Client: The target is a UbiC transcription regulator-associated domain-containing protein from Actinomycetes, possibly just one domain of it: MVFIERLRYLGDLPLSLDLTYLVPDIGTEVLGHALESEDVFPLIEQVSGQPLGSASLALEAIPADPHTAATLQLPDGAALLMLERLTSLDDGRPVDLEYIRMRGDRITMRGSLTRSST

The starting binder is a nanobody: QVQLVESGGGVVQTGDSLMLSCTVSGHIFSRSSVGWFRQTPRKQREFVAAISAAGRIAIYGNSVKGRFTVSRDNAKNMVYLRMNSLKPEDTAVYFCAVREGGLLRPLIGDKADYWGQGTQVTVSS

In silico complex, binder last:
Amino acid sequence: MVFIERLRYLGDLPLSLDLTYLVPDIGTEVLGHALESEDVFPLIEQVSGQPLGSASLALEAIPADPHTAATLQLPDGAALLMLERLTSLDDGRPVDLEYIRMRGDRITMRGSLTRSST
Amino acid sequence: QVQLVESGGGVVQTGDSLMLSCTVSGHIFSRSSVGWFRQTPRKQREFVAAISAAGRIAIYGNSVKGRFTVSRDNAKNMVYLRMNSLKPEDTAVYFCAVREGGLLRPLIGDKADYWGQGTQVTVSS
Repeated sequence: MVFIERLRYLGDLPLSLDLTYLVPDIGTEVLGHALESEDVFPLIEQVSGQPLGSASLALEAIPADPHTAATLQLPDGAALLMLERLTSLDDGRPVDLEYIRMRGDRITMRGSLTRSST
Repeated sequence: QVQLVESGGGVVQTGDSLMLSCTVSGHIFSRSSVGWFRQTPRKQREFVAAISAAGRIAIYGNSVKGRFTVSRDNAKNMVYLRMNSLKPEDTAVYFCAVREGGLLRPLIGDKADYWGQGTQVTVSS
């Protein structure tokens, strides 16, 4: 079990504090890379030798705990948009569980829905 | 010359919080990852936490995940370990350690270049 906390920026603005949990075989190899400058998804594909498949998502509004607030330069209890994401390889193996805690004052998530025909 | 000095250890009660500091002298600090380890008399040295050179990536040992956080202030050449919800099992000598190159994997493998002298943390039940 490899547990990684990542502070992500937009320019100089701290944007999100991401908690990433990787299966041990992939996580150990990912830590051999310069994680401050490289995205995790391409690294997972590189070290596993397999493309990513699907991800499941859950989205919550939560108050910032003191560590997250301090790290993102927000007041204690500030609103966060928290995305839980479980990502699998293309063979269906779950390999990456993430809790992405985004500052709520700077993030908009958008989607489109289409009514299905029966 | 690179010196690492830990501070902030002491005797606390179960459930208390404590913050350790590590001051790193020398020019290598801003390019180095920093790790925290702990040692009891009966066990091998255990990895606790590590933080990347710019402070944007932190990793944690399983026994402390969710209770401890690591941070750094590169302007002050300091690394911090905030320990919350302390348990008697957290009683140990805590060491900071530095690895040049900014990568985190060598610290998990106990392959730091420089080590501090350690600070004692004792958690009473």

Where do they meet?

Consultant: All structures and outcomes here are computed predictions, unconfirmed by experiment. Numbering is sequential, without an antibody scheme. Binder CDR2 runs along the target strand from F3 to Y9 and reaches the target's loop residue E36. CDR3 meets target E29, L31 and G32 in a helix, and A34 beyond it. The framework touches target F3 and H67. Each mutant builds on the best design so far, the template.

Client: Rate S52G, G55Q, I57L and I59L together: helps, hurts, or neutral?

Consultant: Hurts badly, by prediction, so the template stays. Binder S52 hydrogen-bonds to target E36, with G55 nearby. Binder I57 rests against target R6, L35 and E36, and I59 against target I4 and L31. The mutant has no reliable placement, and no single edit can be blamed.

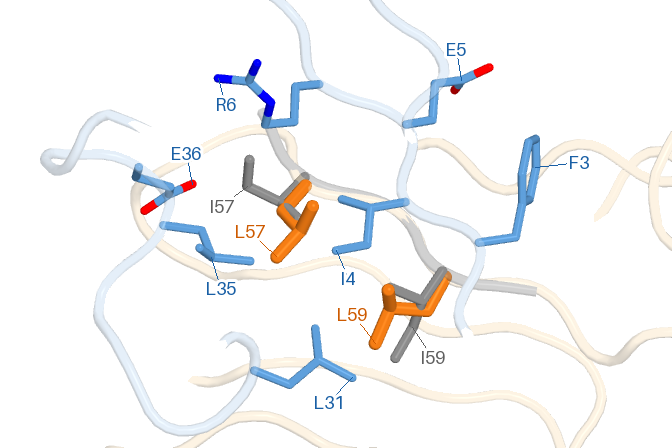
I57L and I59L, overlaid on the template's pose near target I4, R6, L31, L35 and E36, with old side chains gray, new ones orange and target residues blue. These views use one predicted model apiece and draw its polar contacts as dashes; the description keeps to bonds found in a majority of the models.

Client: Quick question: do L103Q and R105K make the nanobody bind better?

Consultant: No, predicted binding stays about the same, and neither is kept. Binder Q103 gives up leucine's contact with target A34. K105 preserves the salt bridge to target E29, adding contact with T28 and a backbone hydrogen bond to L31. Binder A54 and R56 lose their bonds to target E36, so gains and losses may cancel.

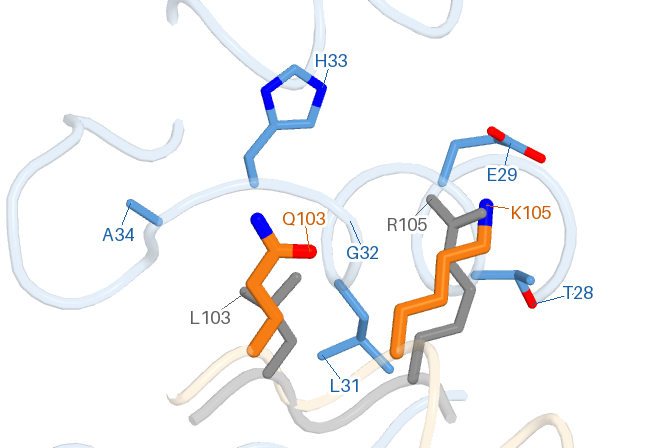
L103Q and R105K beside target T28, E29 and L31 through A34.

Client: Would you expect A54I with I59R to help engagement?

Consultant: No, they are expected to hinder it severely, and both are dropped. Binder A54 bonds through its backbone to target E36, while I59 sits against the target's hydrophobic I4 and L31. Crowding at the first site or a buried charge at the second could be responsible, but the mutant gives no dependable pose to inspect.

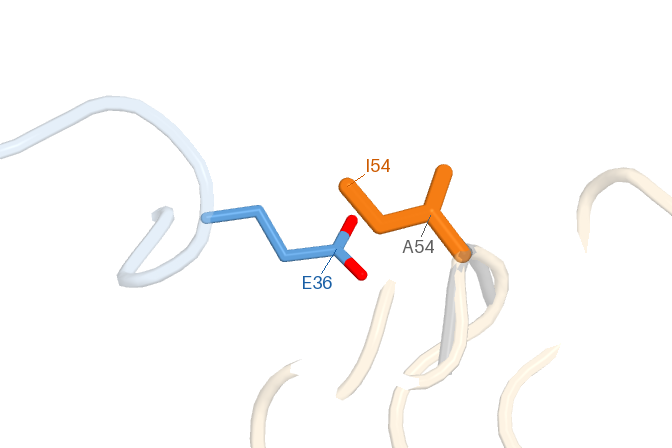
A54I, overlaid on the template's pose beside target E36.

Client: If R56I were made, would you call the binder stronger or weaker?

Consultant: Much weaker in prediction, so arginine stays. Binder R56 makes backbone hydrogen bonds to target L7 and E36 and lies against Y9 and E36. With isoleucine, no convincing complex emerges. A short, branched side chain probably cannot replace arginine's reach and positive charge beside an aromatic ring and an acid.

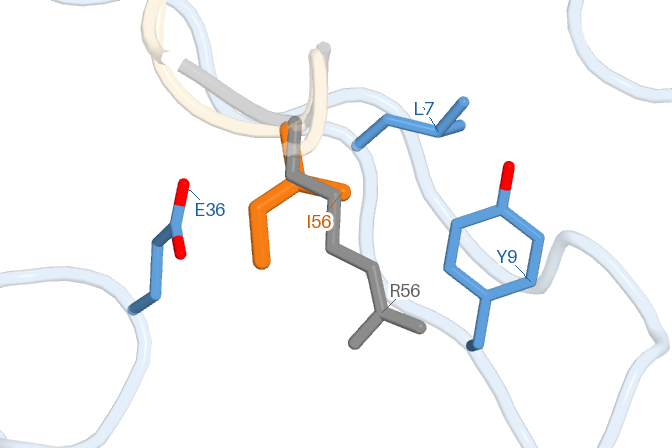
R56I with target L7, Y9 and E36.

Client: Comment on whether A58M with R105K favours or disfavours binding.

Consultant: The pair favours predicted binding and becomes the template. Binder M58 keeps the backbone bond to target E5 and now packs against it too. K105 again adds target T28 and the backbone bond to L31, while binder L103 picks up target H33. The broader contact plausibly helps, though neither edit is tested alone.

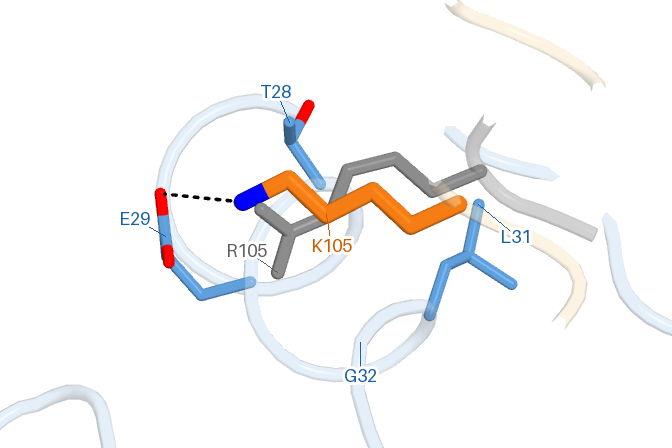
R105K with target T28, E29, L31 and G32.

Client: How would you rate S52A, A53L, A54D and G55I together?

Consultant: They are predicted to hurt greatly, and none is kept. In the template, this binder turn holds target E36 through hydrogen bonds from S52 and the backbones of A54 and G55. The mutant finds no trustworthy pose. Removing a hydroxyl, adding bulk and placing an acid near glutamate could each contribute.

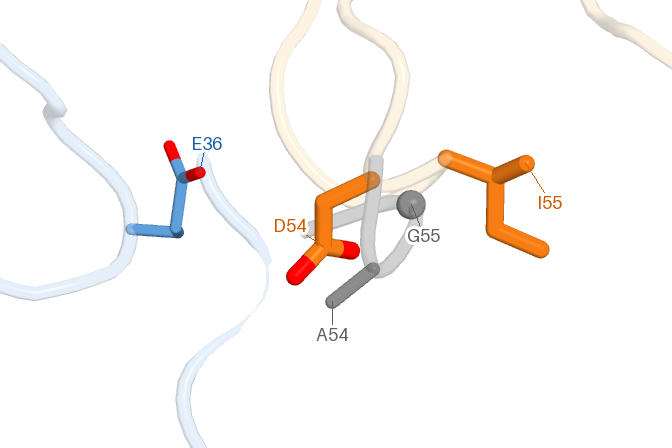
A54D and G55I beside target E36.

Client: Do L104F and I108V make it bind better?

Consultant: No, modelled binding is worse, and the template stands. Binder I108 contacts target L31 and L104 grazes it, whereas neither replacement holds a steady contact. Binder Y60 gains a backbone bond to target F3, but A54 and G55 release target E36, and binder I59 leaves target I4. The pair seems to disturb the interface beyond CDR3.

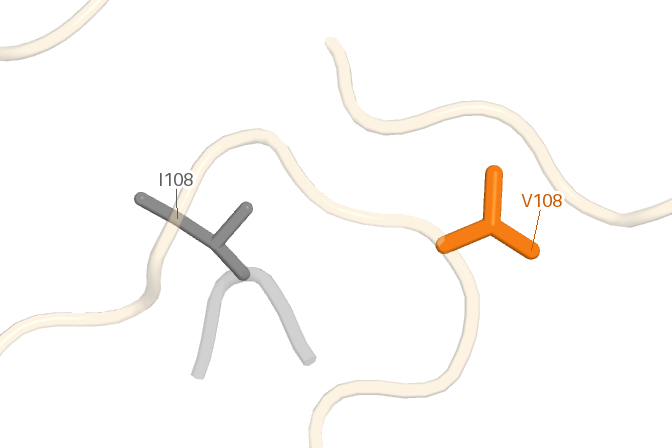
I108V, with the template overlaid on the mutant's pose and no target residue close enough to draw.

Client: Would you expect G55D to help the binder engage?

Consultant: No, it is predicted to hinder engagement, so glycine stays. Binder G55 makes a backbone hydrogen bond to target E36, while D55 has no lasting contact. The turn may need glycine's flexibility, and the two acids may repel.

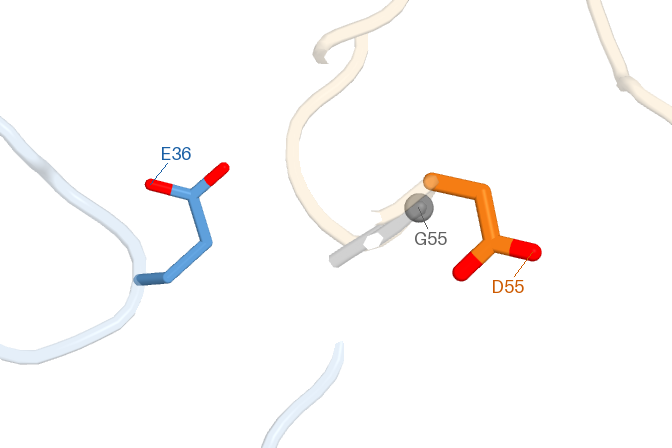
G55D beside target E36.

Client: With A53S, G102D, L103N and L104F, is the binder stronger or weaker?

Consultant: Stronger, as computed, and all four enter the template. Where binder L104 only grazes target L31, F104 bonds to its backbone and nestles against L31 and L35. Binder 103 shifts from target H33 and A34 to G32, and binder Y60 and N62 gain contacts with target F3.

There are apparent costs: binder S53 has no steady contact, D102 brings a like charge near target E36, and CDR2 loses some hold on that glutamate. F104's packing may compensate, but it is absent when L104F accompanies I108V, so the surrounding loop probably matters.

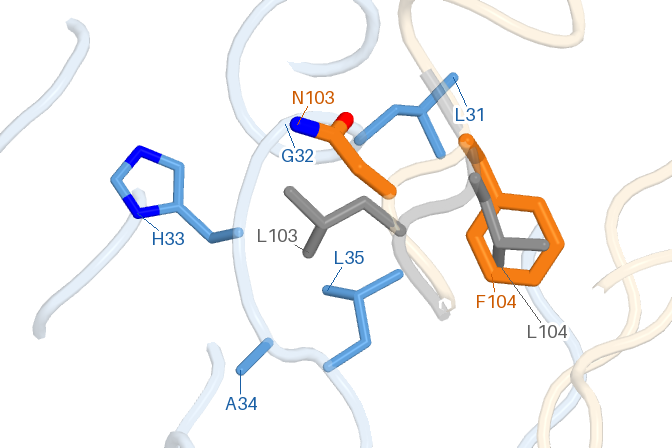
L103N and L104F along target L31 through L35.

Client: Does D110G favour or disfavour binding?

Consultant: It does neither in the prediction, and is not kept. Binder position 110 has no stable contact with the target as either aspartate or glycine.

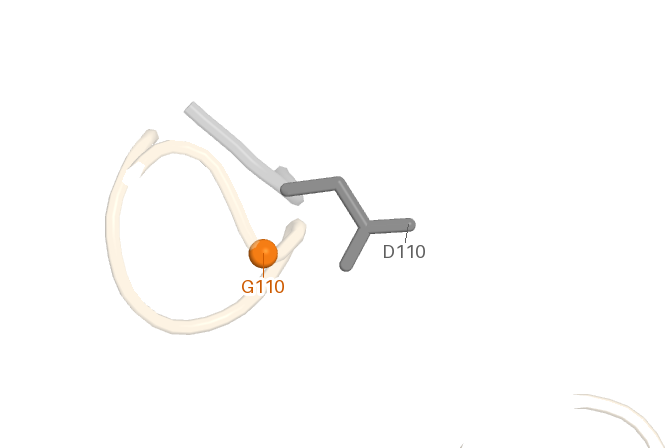
D110G, with no target residue near enough to show.

Client: Rate D102F: helps, hurts, or neutral?

Consultant: Helps, by prediction, and it joins the template. Binder D102 sits near the negative charge of target E36, whereas F102 lies against target H33 and A34. Binder S52 and A54 recover contacts with target E36, and binder K105 with target T28. Relief of repulsion and new ring packing probably both contribute.

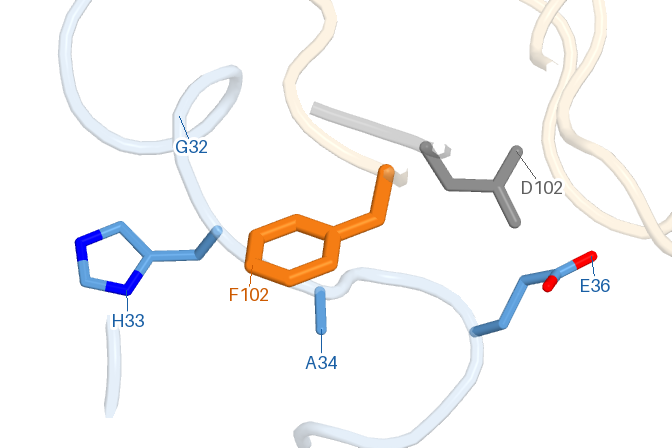
D102F with target G32, H33, A34 and E36.

Client: Quick question: does F104N improve binding?

Consultant: No, predicted binding is far worse, so phenylalanine stays. Binder N104 abandons target L31 and L35, backbone bond included, for A34 and E36. Its neighbours F102 and N103 also lose their contacts with target G32 through A34. This suggests the ring anchors the loop on the two leucines, which a small polar amide cannot do.

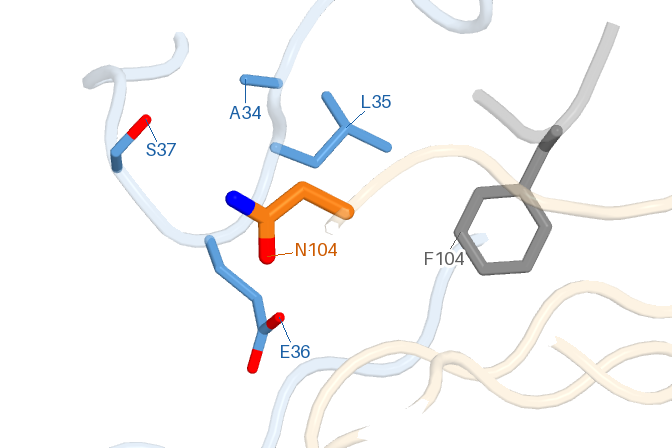
F104N near target A34, L35, E36 and S37, with the template overlaid on the mutant's pose.

Client: Would you expect I108V alone to help?

Consultant: No, modelled engagement seems unaffected, and the template is unchanged. Either binder residue only brushes target L31, so there is little to lose. That does not clear the edit in the earlier template, where I108 makes fuller contact.

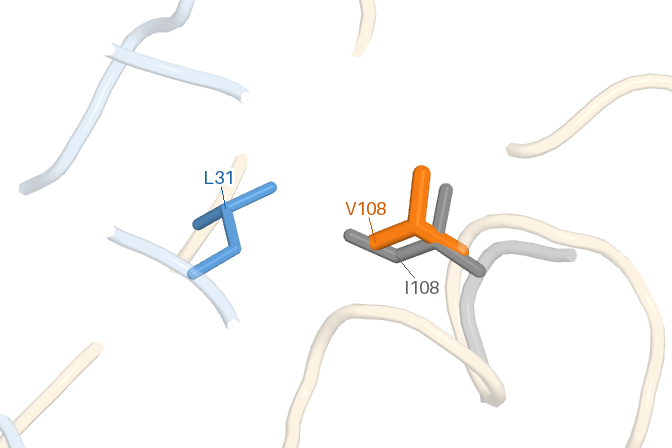
I108V beside target L31.

Client: If S52I and F104L were made, would the binder be stronger or weaker?

Consultant: Far weaker, as predicted, and both are dropped. Binder I52 touches target L35 and E36 but lacks serine's hydrogen bond. L104 keeps its hold on target L31 yet misses L35, and binder R56 stops packing against target E36. Either the lost hydroxyl or the lost ring could explain it.

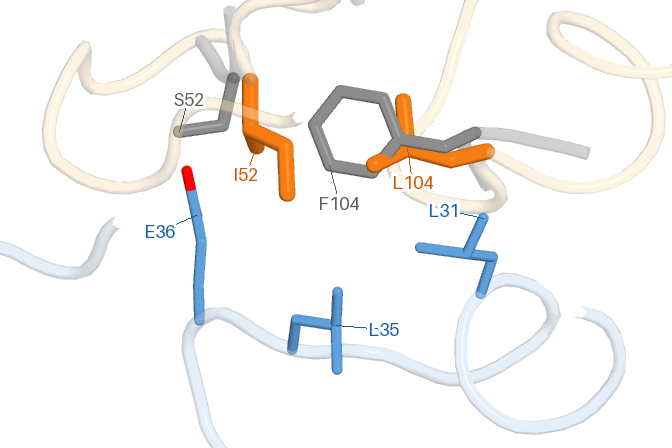
S52I and F104L with target L31, L35 and E36.

Client: Comment on whether S53G with F102L favours or disfavours binding.

Consultant: The pair strongly disfavours predicted binding and is not kept. Binder L102 retains target A34 but loses H33, while binder 53 only skims target E36 either way. Binder R56 also loses its packing on target E36. Yet binder Y60, N103 and K105 gain contacts with target E5, H33 and L31 respectively, so the contacts do not explain so large a drop.

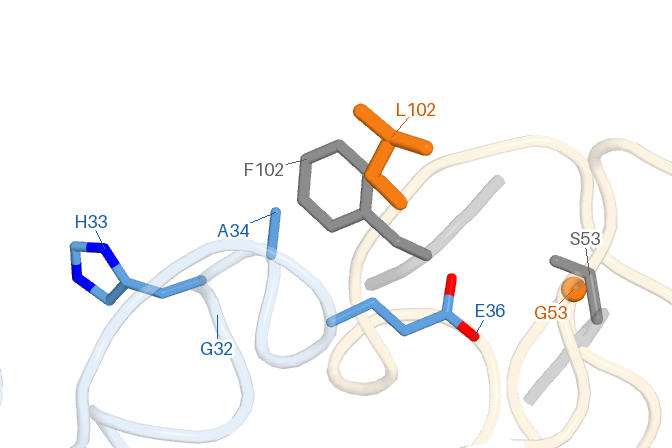
S53G and F102L with target G32, H33, A34 and E36.

Client: Does D110G make this template bind better?

Consultant: No, computed binding stays about the same, so aspartate remains. Again, neither residue steadily touches the target. Binder K65 loses a hydrogen bond to target Y21, apparently at little cost.

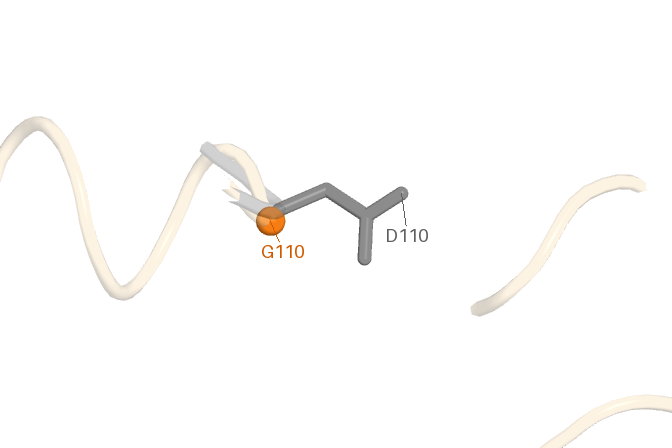
D110G, with no target residue within drawing range.

Client: Which design is best overall?

Consultant: The one carrying A53S, A58M, G102F, L103N, L104F and R105K. It is predicted to bind far better than the start, with a confidently modelled interface: QVQLVESGGGVVQTGDSLMLSCTVSGHIFSRSSVGWFRQTPRKQREFVAAISSAGRIMIYGNSVKGRFTVSRDNAKNMVYLRMNSLKPEDTAVYFCAVREGFNFKPLIGDKADYWGQGTQVTVSS

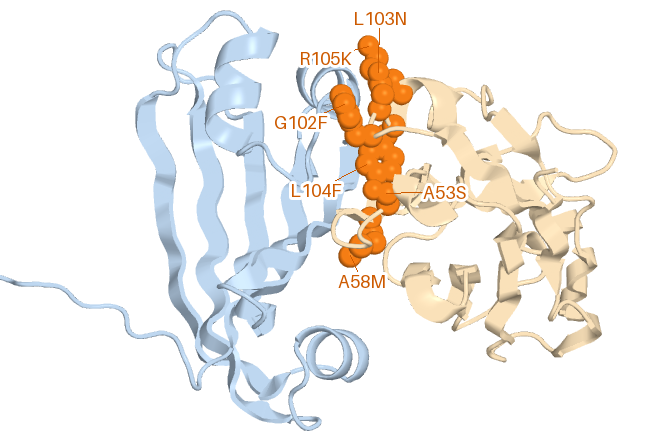
The whole final complex, with the target pale blue, the binder pale orange and side chains that differ from the start as orange spheres.

Client: What does this target want from a binder?

Consultant: In CDR2, the predictions favour backbone pairing from binder R56 and M58 to target L7 and E5, with hydrophobic I57 and I59 alongside. Around target E36, they favour a compact binder turn with a hydroxyl at 52, a small residue at 54, glycine at 55 and arginine at 56. Single edits support those last two choices.

In CDR3, they favour aromatic rings at 102, against target H33 and A34, and at 104, against target L31 and L35. A positive side chain at binder 105 pairs with target E29, although K105 and M58 show a benefit only together. Binder 110 tolerates glycine, and 108 tolerates valine in the final loop.

The predictions argue against acids near target E36, a small polar residue at binder 104, and isoleucine at 56. Bulk in the CDR2 turn and charge at binder 59 also look unfavourable, though that evidence comes only from combined edits.